Target, a DUF559 domain-containing protein from a Cloacimonadota bacterium: MKYEKVSILSITKICRELRKNSTPSEKVFWEKVRAHRFMGLKFKRQEPIIFEYDNSKHFFVADFLCLNNKLIIEVDGKIHDYQKNHDKIRDNILTTLGYEVIRIKNEEVLNDVNLVMIKLKKKIDEMGKPCLSPTLSMERE

Starting binder, a nanobody: QVQLQESGGGLVQAGGSLRLSCAASGNIYAFLSVGWYRQAPGKEREFVAAIEYFGLTDYADSVKGRFTISRDNAKNTVYLQMNSLKPEDTAVYYCASYKGRYWGQGTQVTVSS

Predicted starting complex, target first:
């Protein structure tokens, strides 16, 4: 535990630097989801997901996170094609924590972001009505 | 600007060991997820091992049990301990940082029979 406070400060600094140094595809995607522009959902970028693993604190940095429905969107470059086993372990941990992970290729975003957003909306609709209280919604019949 | 520098490569007999280092300078991006990749002549670059900032590791099946990746966050350095080396491990080894934004120039590892 002696490194917990230092680790938290390091995580914050890391995420701020990532936001300053967004890739072109990350910038294109961000413009489509910021300020509730996409389905009225609130997205954050380069957001830390902090969790415990084997009695230690760990973190991943989500490219984009929608807290409303615990949705993580990863915009991946070619290096992730080489890291498929690592990506599976990461995604399994995130799924265990209750997140849905959607991976999108850089070239898809750069070539046709509108098509990406159409496909993403379809996937989100298939997930159902996340985040708000379903009990309140059902009571309004 | 981020610079990644590999070191520790060389010539070693089969069954031997080498320890590669990847030192990062500049931007702390090099600390988040760091991986080792290798490329033999005439082959595509392939994954060897990766380590997250907090120590979660992954390995290619071909190196599990023989290679160990580790990190020293105070020194901005990631290590690859390579034991029980085989001639098929001969390659140029590269380290790469978060999302492949930064790559080292590579270090040659040659394993002779």
């Amino acid at each position: 535990m002696k490194y917990e406070k230092v680790s938290i400060l390091s995580i914050t600094k890391i995420c701020r630097e990532l936001r300053k140094n967004s890739t072109p595809s990350e910038k294109v995607f961000w413009e489509k989801v910021r300020a509730h522009r996409f389905m009225g959902l609130k997205f954050k970028r380069q957001e830390p997901i902090i969790f415990e693993y084997d009695n230690s604190k760990h973190f991943f940095v989500a490219d984009f996170l929608c807290l409303n429905n615990k949705l993580i969107i990863e915009v991946d470059g070619k290096i992730h094609d080489y890291q498929k086993n690592h990506d599976k372990i990461r995604d399994n941990i995130l799924t265990t924590l209750g997140y849905e992970v959607i991976r999108i290729k850089n070239e898809e975003v750069l070539n046709d972001v509108n098509l990406v957003m159409i496909k993403l909306k379809k996937k989100i609709d298939e997930m159902g009505k996340p985040c708000l209280s379903p009990t309140l919604s059902m009571e309004r019949e | 600007q981020v610079q990644l520098q590999e070191s520790g490569g060389g010539l070693v007999q089969a069954g031997g060991s080498l320890r590669l280092s990847c030192a990062a300078s500049g931007n702390i991006y090099a600390f988040l997820s760091v991986g080792w990749y290798r490329q033999a002549p005439g082959k595509e670059r392939e994954f060897v091992a990766a380590i997250e900032y907090f120590g979660l590791t992954d390995y290619a099946d071909s190196v599990k049990g023989r290679f160990t990746i580790s990190r020293d966050n105070a020194k901005n350095t990631v290590y690859l301990q390579m034991n029980s080396l085989k001639p098929e491990d001969t390659a140029v080894y590269y380290c790469a940082s978060y999302k492949g934004r930064y790559w080292g120039q590579g270090t040659q590892v040659t394993v002779s029979s």

The site spans target helices carrying Ile14, Leu18 and Tyr82, strands carrying Tyr53 and Phe60, and nearby loops. Nanobody numbering is sequential. All structures and effects come from computation, not experiment. Each design mutates the reference, the best design so far.

What happens with asparagine in place of the binder's CDR2 Glu52?

Prediction: The modelled interaction gets much weaker. Glu52 touches target Phe60 and hydrogen-bonds to His86. Shorter, neutral asparagine may not reach as well, though no reliable pose emerges to check.

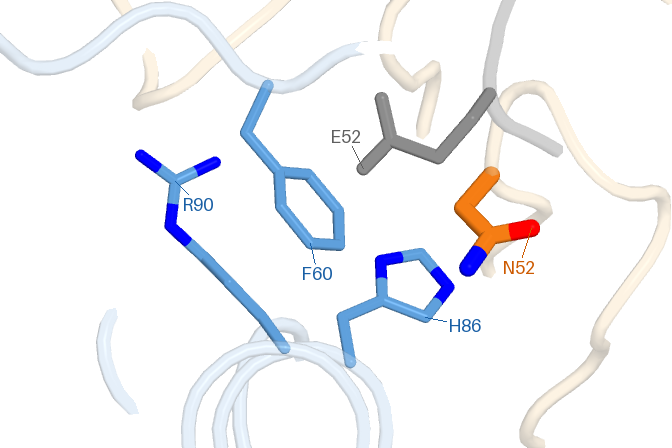
Asparagine in place of Glu52 near target Phe60, His86 and Arg90, with the old side chain gray, the new orange and target residues blue. Dashes in these pictures mark polar contacts in a single prediction; the text follows the consensus of the predictions, so the two can differ.

What about glycine in place of CDR2 Leu56, with arginine in place of CDR3 Lys99?

Prediction: Predicted binding is greatly reduced. Leu56 rests against target Tyr53, and Lys99 forms a salt bridge with target Asp63. Glycine removes a side chain and arginine reshapes a charge, but the pose is uncertain and neither can be singled out.

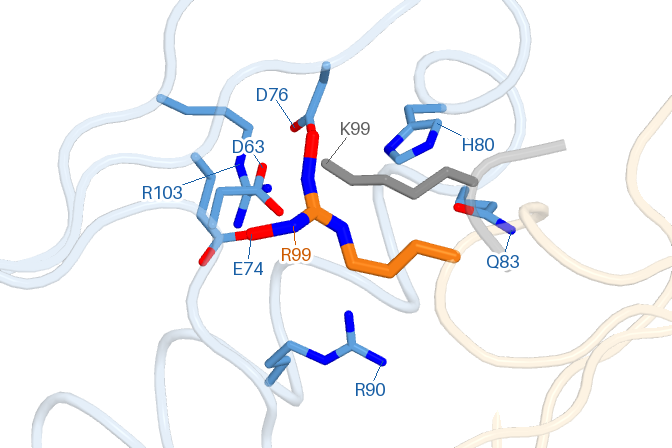
Arginine in place of Lys99 near target Asp63, Glu74 and Asp76.

How does isoleucine in place of CDR1 Leu32 fare?

Prediction: Predicted binding is essentially unchanged. Isoleucine keeps the contacts with target Ile14 and Leu18 but loses Phe59, suggesting this hydrophobic patch accepts either shape. Leu32 stays.

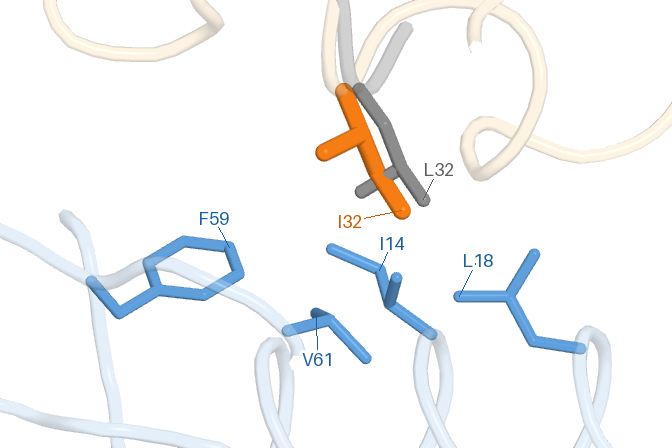
Isoleucine in place of Leu32 near target Ile14, Leu18 and Phe59.

And threonine in place of Leu56, with lysine in place of CDR3 Arg101?

Prediction: This design is predicted to bind far more weakly. Threonine offers target Tyr53 less hydrophobic surface, and lysine may not reproduce arginine's contacts with target Asn21, Thr23 and Glu26. Without a dependable pose, either could be responsible.

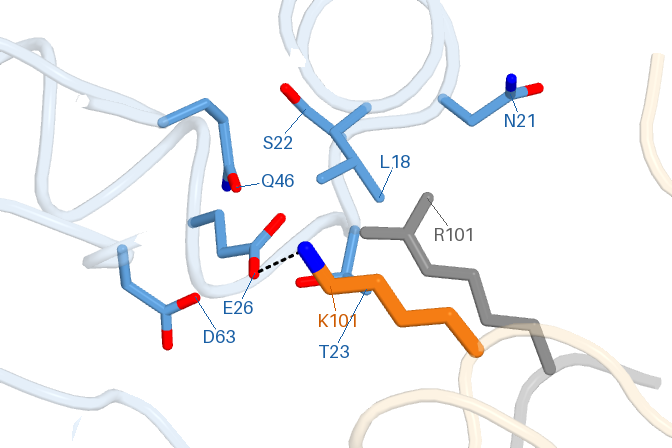
Lysine in place of Arg101 near target Asn21, Thr23 and Glu26.

What follows from phenylalanine in place of Leu56, with leucine in place of CDR3 Gly100?

Prediction: The modelled interaction gets weaker. Both mutations add bulk, one beside target Tyr53, the other where glycine only grazes target Ile79. Crowding is possible, but the binder's placement is too uncertain to tell.

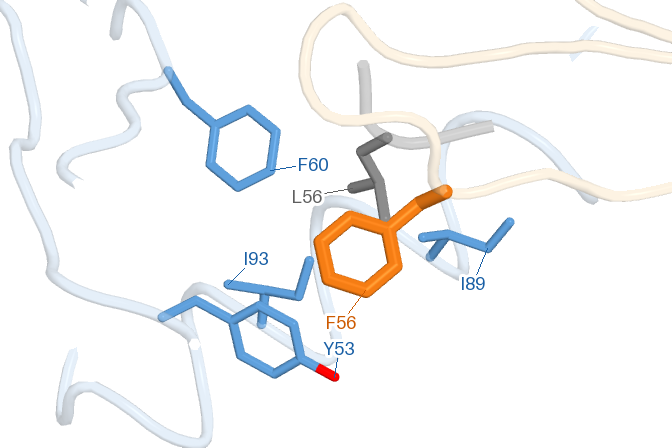
Phenylalanine in place of Leu56 near target Tyr53 and Phe60.

What does glutamate in place of Arg101 do?

Prediction: Predicted binding is greatly improved, and this becomes the reference. Arginine's salt bridge to target Glu26 and hydrogen bond to the Asn21 backbone disappear. The binder shifts, and glutamate lies against target Gly77, Lys78 and Ile79, hydrogen-bonding to the backbone of the last two. A carboxylate suits exposed backbone amides, which may favor this pose.

Binder Leu32, Arg45 and Tyr53 also gain contacts with target Val61, Tyr82 and Ile14, respectively, while Glu52 and Asp58 each lose a hydrogen bond to target His86.

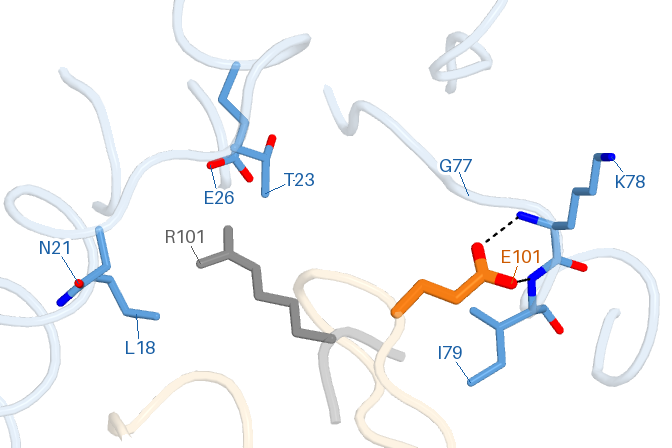
Glutamate in place of Arg101 with target Glu26, Gly77, Lys78 and Ile79.

How does valine in place of Leu56 compare?

Prediction: The design is predicted to bind much more weakly. Leu56 now nestles among target Tyr53, His58 and Phe60. Valine is probably too short for this aromatic cluster, though its pose is unresolved.

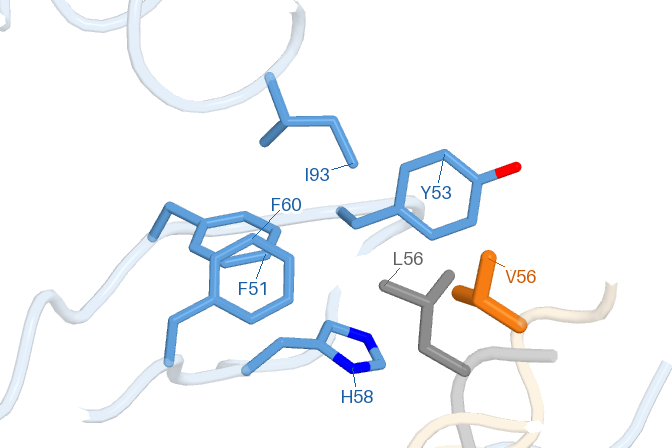
Valine in place of Leu56 near target Tyr53, His58 and Phe60.

What about arginine in place of CDR1 Ala30?

Prediction: The modelled interaction gets stronger, and the mutation is kept. Alanine makes no lasting contact. Arginine lies along target Leu18, hydrogen-bonds to the Asn21 backbone and forms a salt bridge with Glu26, plausibly helping by reclaiming partners that Arg101 once held. Binder Glu52 also regains its bond to target His86.

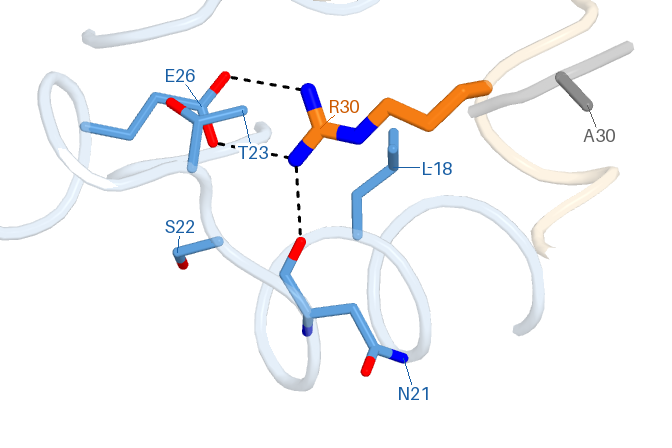
Arginine in place of Ala30 with target Leu18, Asn21 and Glu26.

What happens with arginine in place of Glu52?

Prediction: Predicted binding is sharply reduced. Arginine keeps the target Phe60 contact and His86 hydrogen bond but brings positive charge beside target Arg90, and binder Asp58 loses a bond to His86. Together with the asparagine result, this suggests a preference for negative charge here.

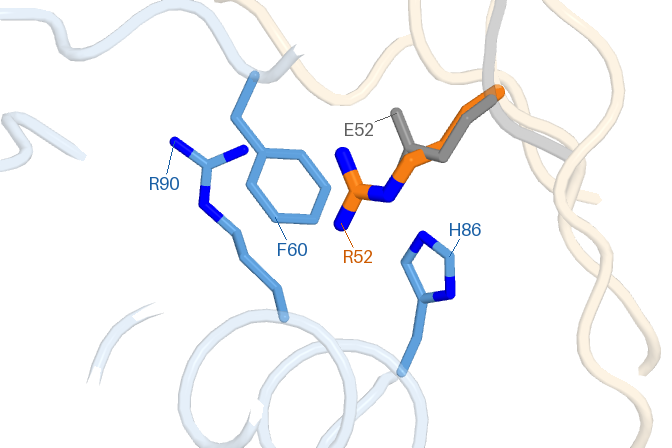
Arginine in place of Glu52 near target Phe60, His86 and Arg90.

And proline in place of Leu56?

Prediction: This design is predicted to bind more weakly. Leucine touches target Phe51, Tyr53 and His58, whereas proline holds no consistent contact. Its compact ring presumably cannot reach them.

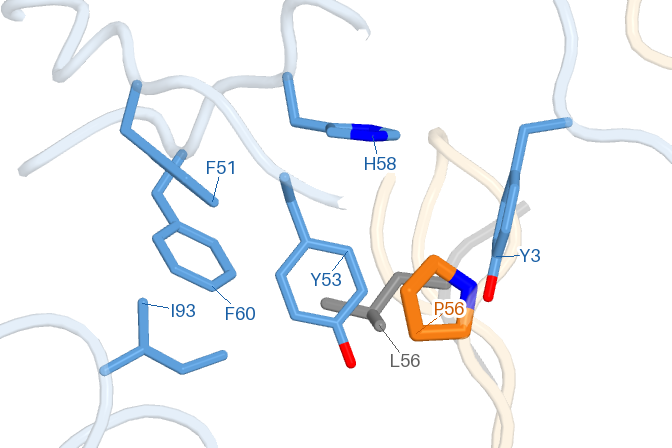
Proline in place of Leu56 near target Phe51, Tyr53 and His58.

How does leucine in place of CDR2 Phe54 fare?

Prediction: Predicted binding is improved, so Leu54 joins the reference. It keeps target His58 and Phe59 and trades Ile11 for Val6, so an aromatic ring seems unnecessary. Binder Tyr37 and Glu52 lose hydrogen bonds to target Gln83 and His86, and the contacts do not readily explain the gain.

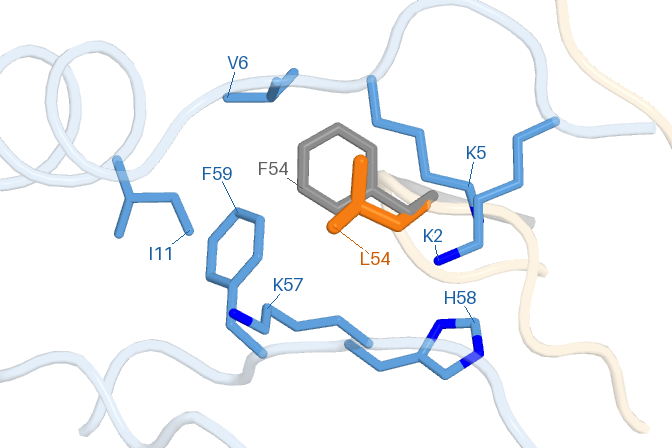
Leucine in place of Phe54 near target Val6, Ile11, His58 and Phe59.

What comes of isoleucine in place of Leu32, with valine in place of CDR2 Thr57?

Prediction: The modelled interaction gets stronger, and both mutations carry forward. Position 32 still touches target Ile14 and Val61, and position 57 still only brushes target Ile89. The gain may be indirect: binder Leu56 adds target Phe60 and Ile93, and Tyr37 recovers its bond to Gln83. Isoleucine alone was neutral in an earlier reference, but that does not isolate valine's effect.

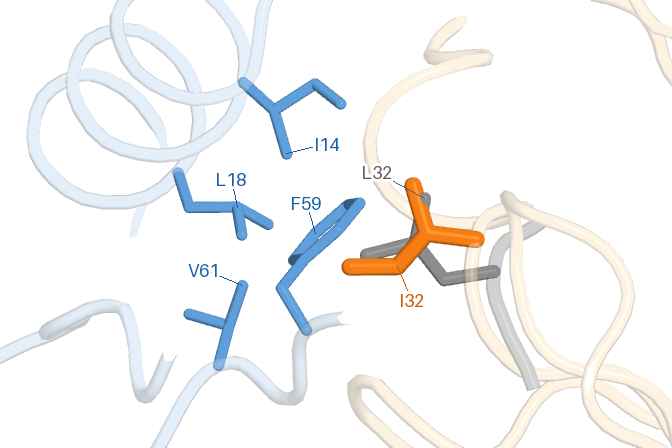
Isoleucine in place of Leu32 near target Ile14 and Val61.

What does lysine in place of CDR1 Gly26 do?

Prediction: Predicted binding is greatly reduced, although neither residue keeps hold of the target. Binder Leu56, Asp58 and Tyr98 lose contacts with target Ile93, Ile89 and Ile79, respectively. Glycine may permit a loop shape that lysine disfavors, but the contacts leave the cause open.

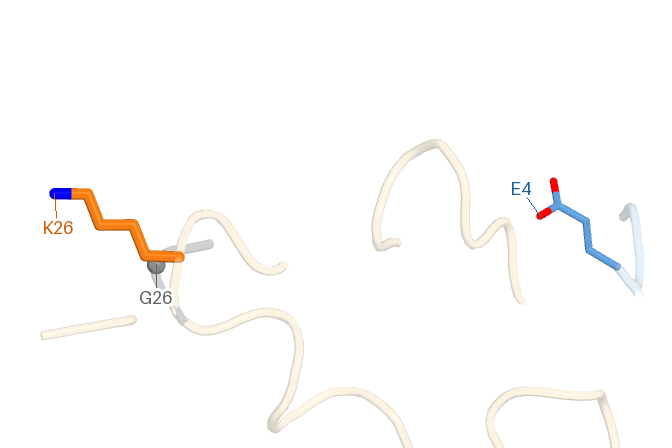
Lysine in place of Gly26 with target Glu4.

How does valine in place of Leu56 fare in this reference?

Prediction: The modelled interaction gets weaker. Leucine spans target Phe51, Tyr53, His58, Phe60 and Ile93, while valine reaches only Tyr53 and His58. Hydrophobicity apparently needs enough length behind it.

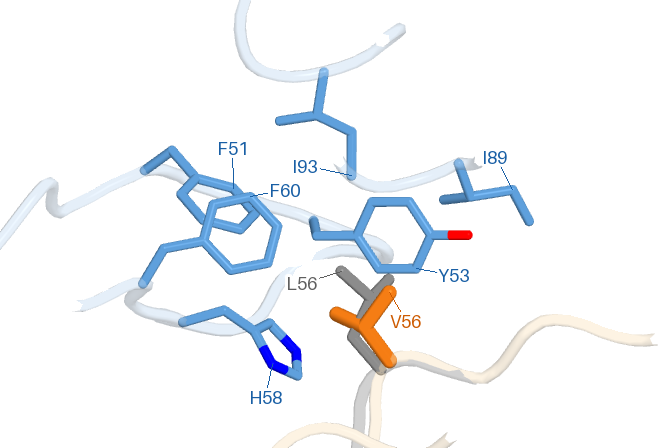
Valine in place of Leu56 near target Phe51, Tyr53, His58, Phe60 and Ile93.

What about arginine in place of CDR3 Tyr98?

Prediction: Predicted binding is about the same, and Tyr98 stays. Arginine keeps target Ile79 and exchanges a hydrogen bond to Gln83 for a salt bridge with Asp87. Binder Asp58 meanwhile loses its bonds to target His86 and Ile89, perhaps offsetting any benefit.

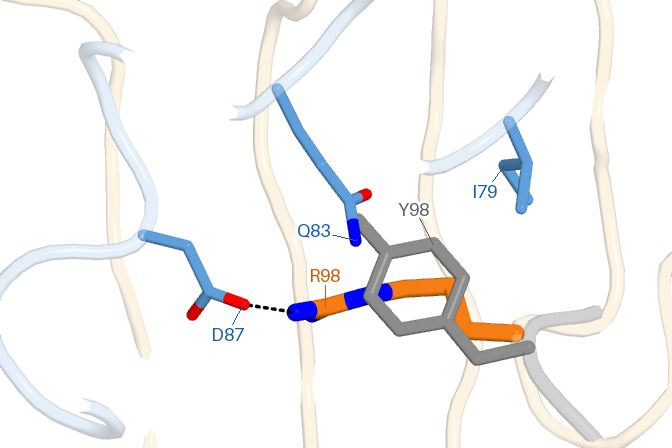
Arginine in place of Tyr98 near target Ile79, Gln83 and Asp87.

Which design is best overall?

The one carrying Arg30, Ile32, Leu54, Val57 and Glu101 is predicted to bind far more tightly than the start, with a confidently modelled interface.

Its sequence: QVQLQESGGGLVQAGGSLRLSCAASGNIYRFISVGWYRQAPGKEREFVAAIEYLGLVDYADSVKGRFTISRDNAKNTVYLQMNSLKPEDTAVYYCASYKGEYWGQGTQVTVSS

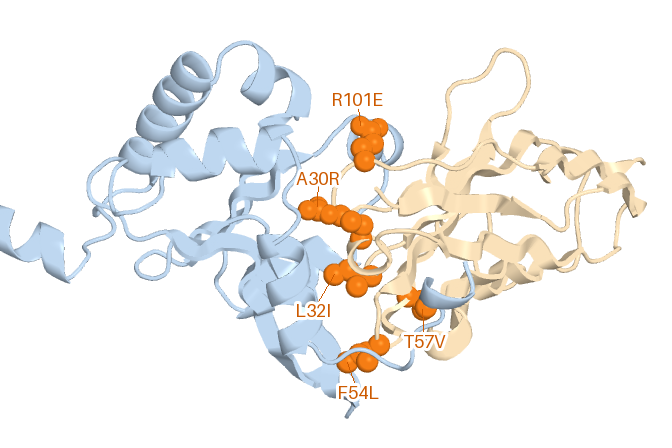
The whole final complex, with the target pale blue, the binder pale orange and side chains differing from the start as orange spheres.

What does this target want from a binder?

The predictions favor glutamate at binder position 101 against the backbone around target Lys78, arginine at 30 facing Asn21 and Glu26, and glutamate at 52 paired with Arg90. They favor leucine at 56 in the aromatic cluster, leucine at 54 beside target His58 and Phe59, and leucine or isoleucine at 32 against Ile14. In the final model, binder Lys99 also pairs with target Asp63, Asp58 bonds to His86, and Tyr37, Tyr98 and Trp103 cover the helix bearing Ile79 and Gln83.

The predictions argue against shorter side chains at 56, asparagine or arginine at 52, and lysine in place of Gly26. A new salt bridge, as at 98, does not guarantee tighter predicted binding.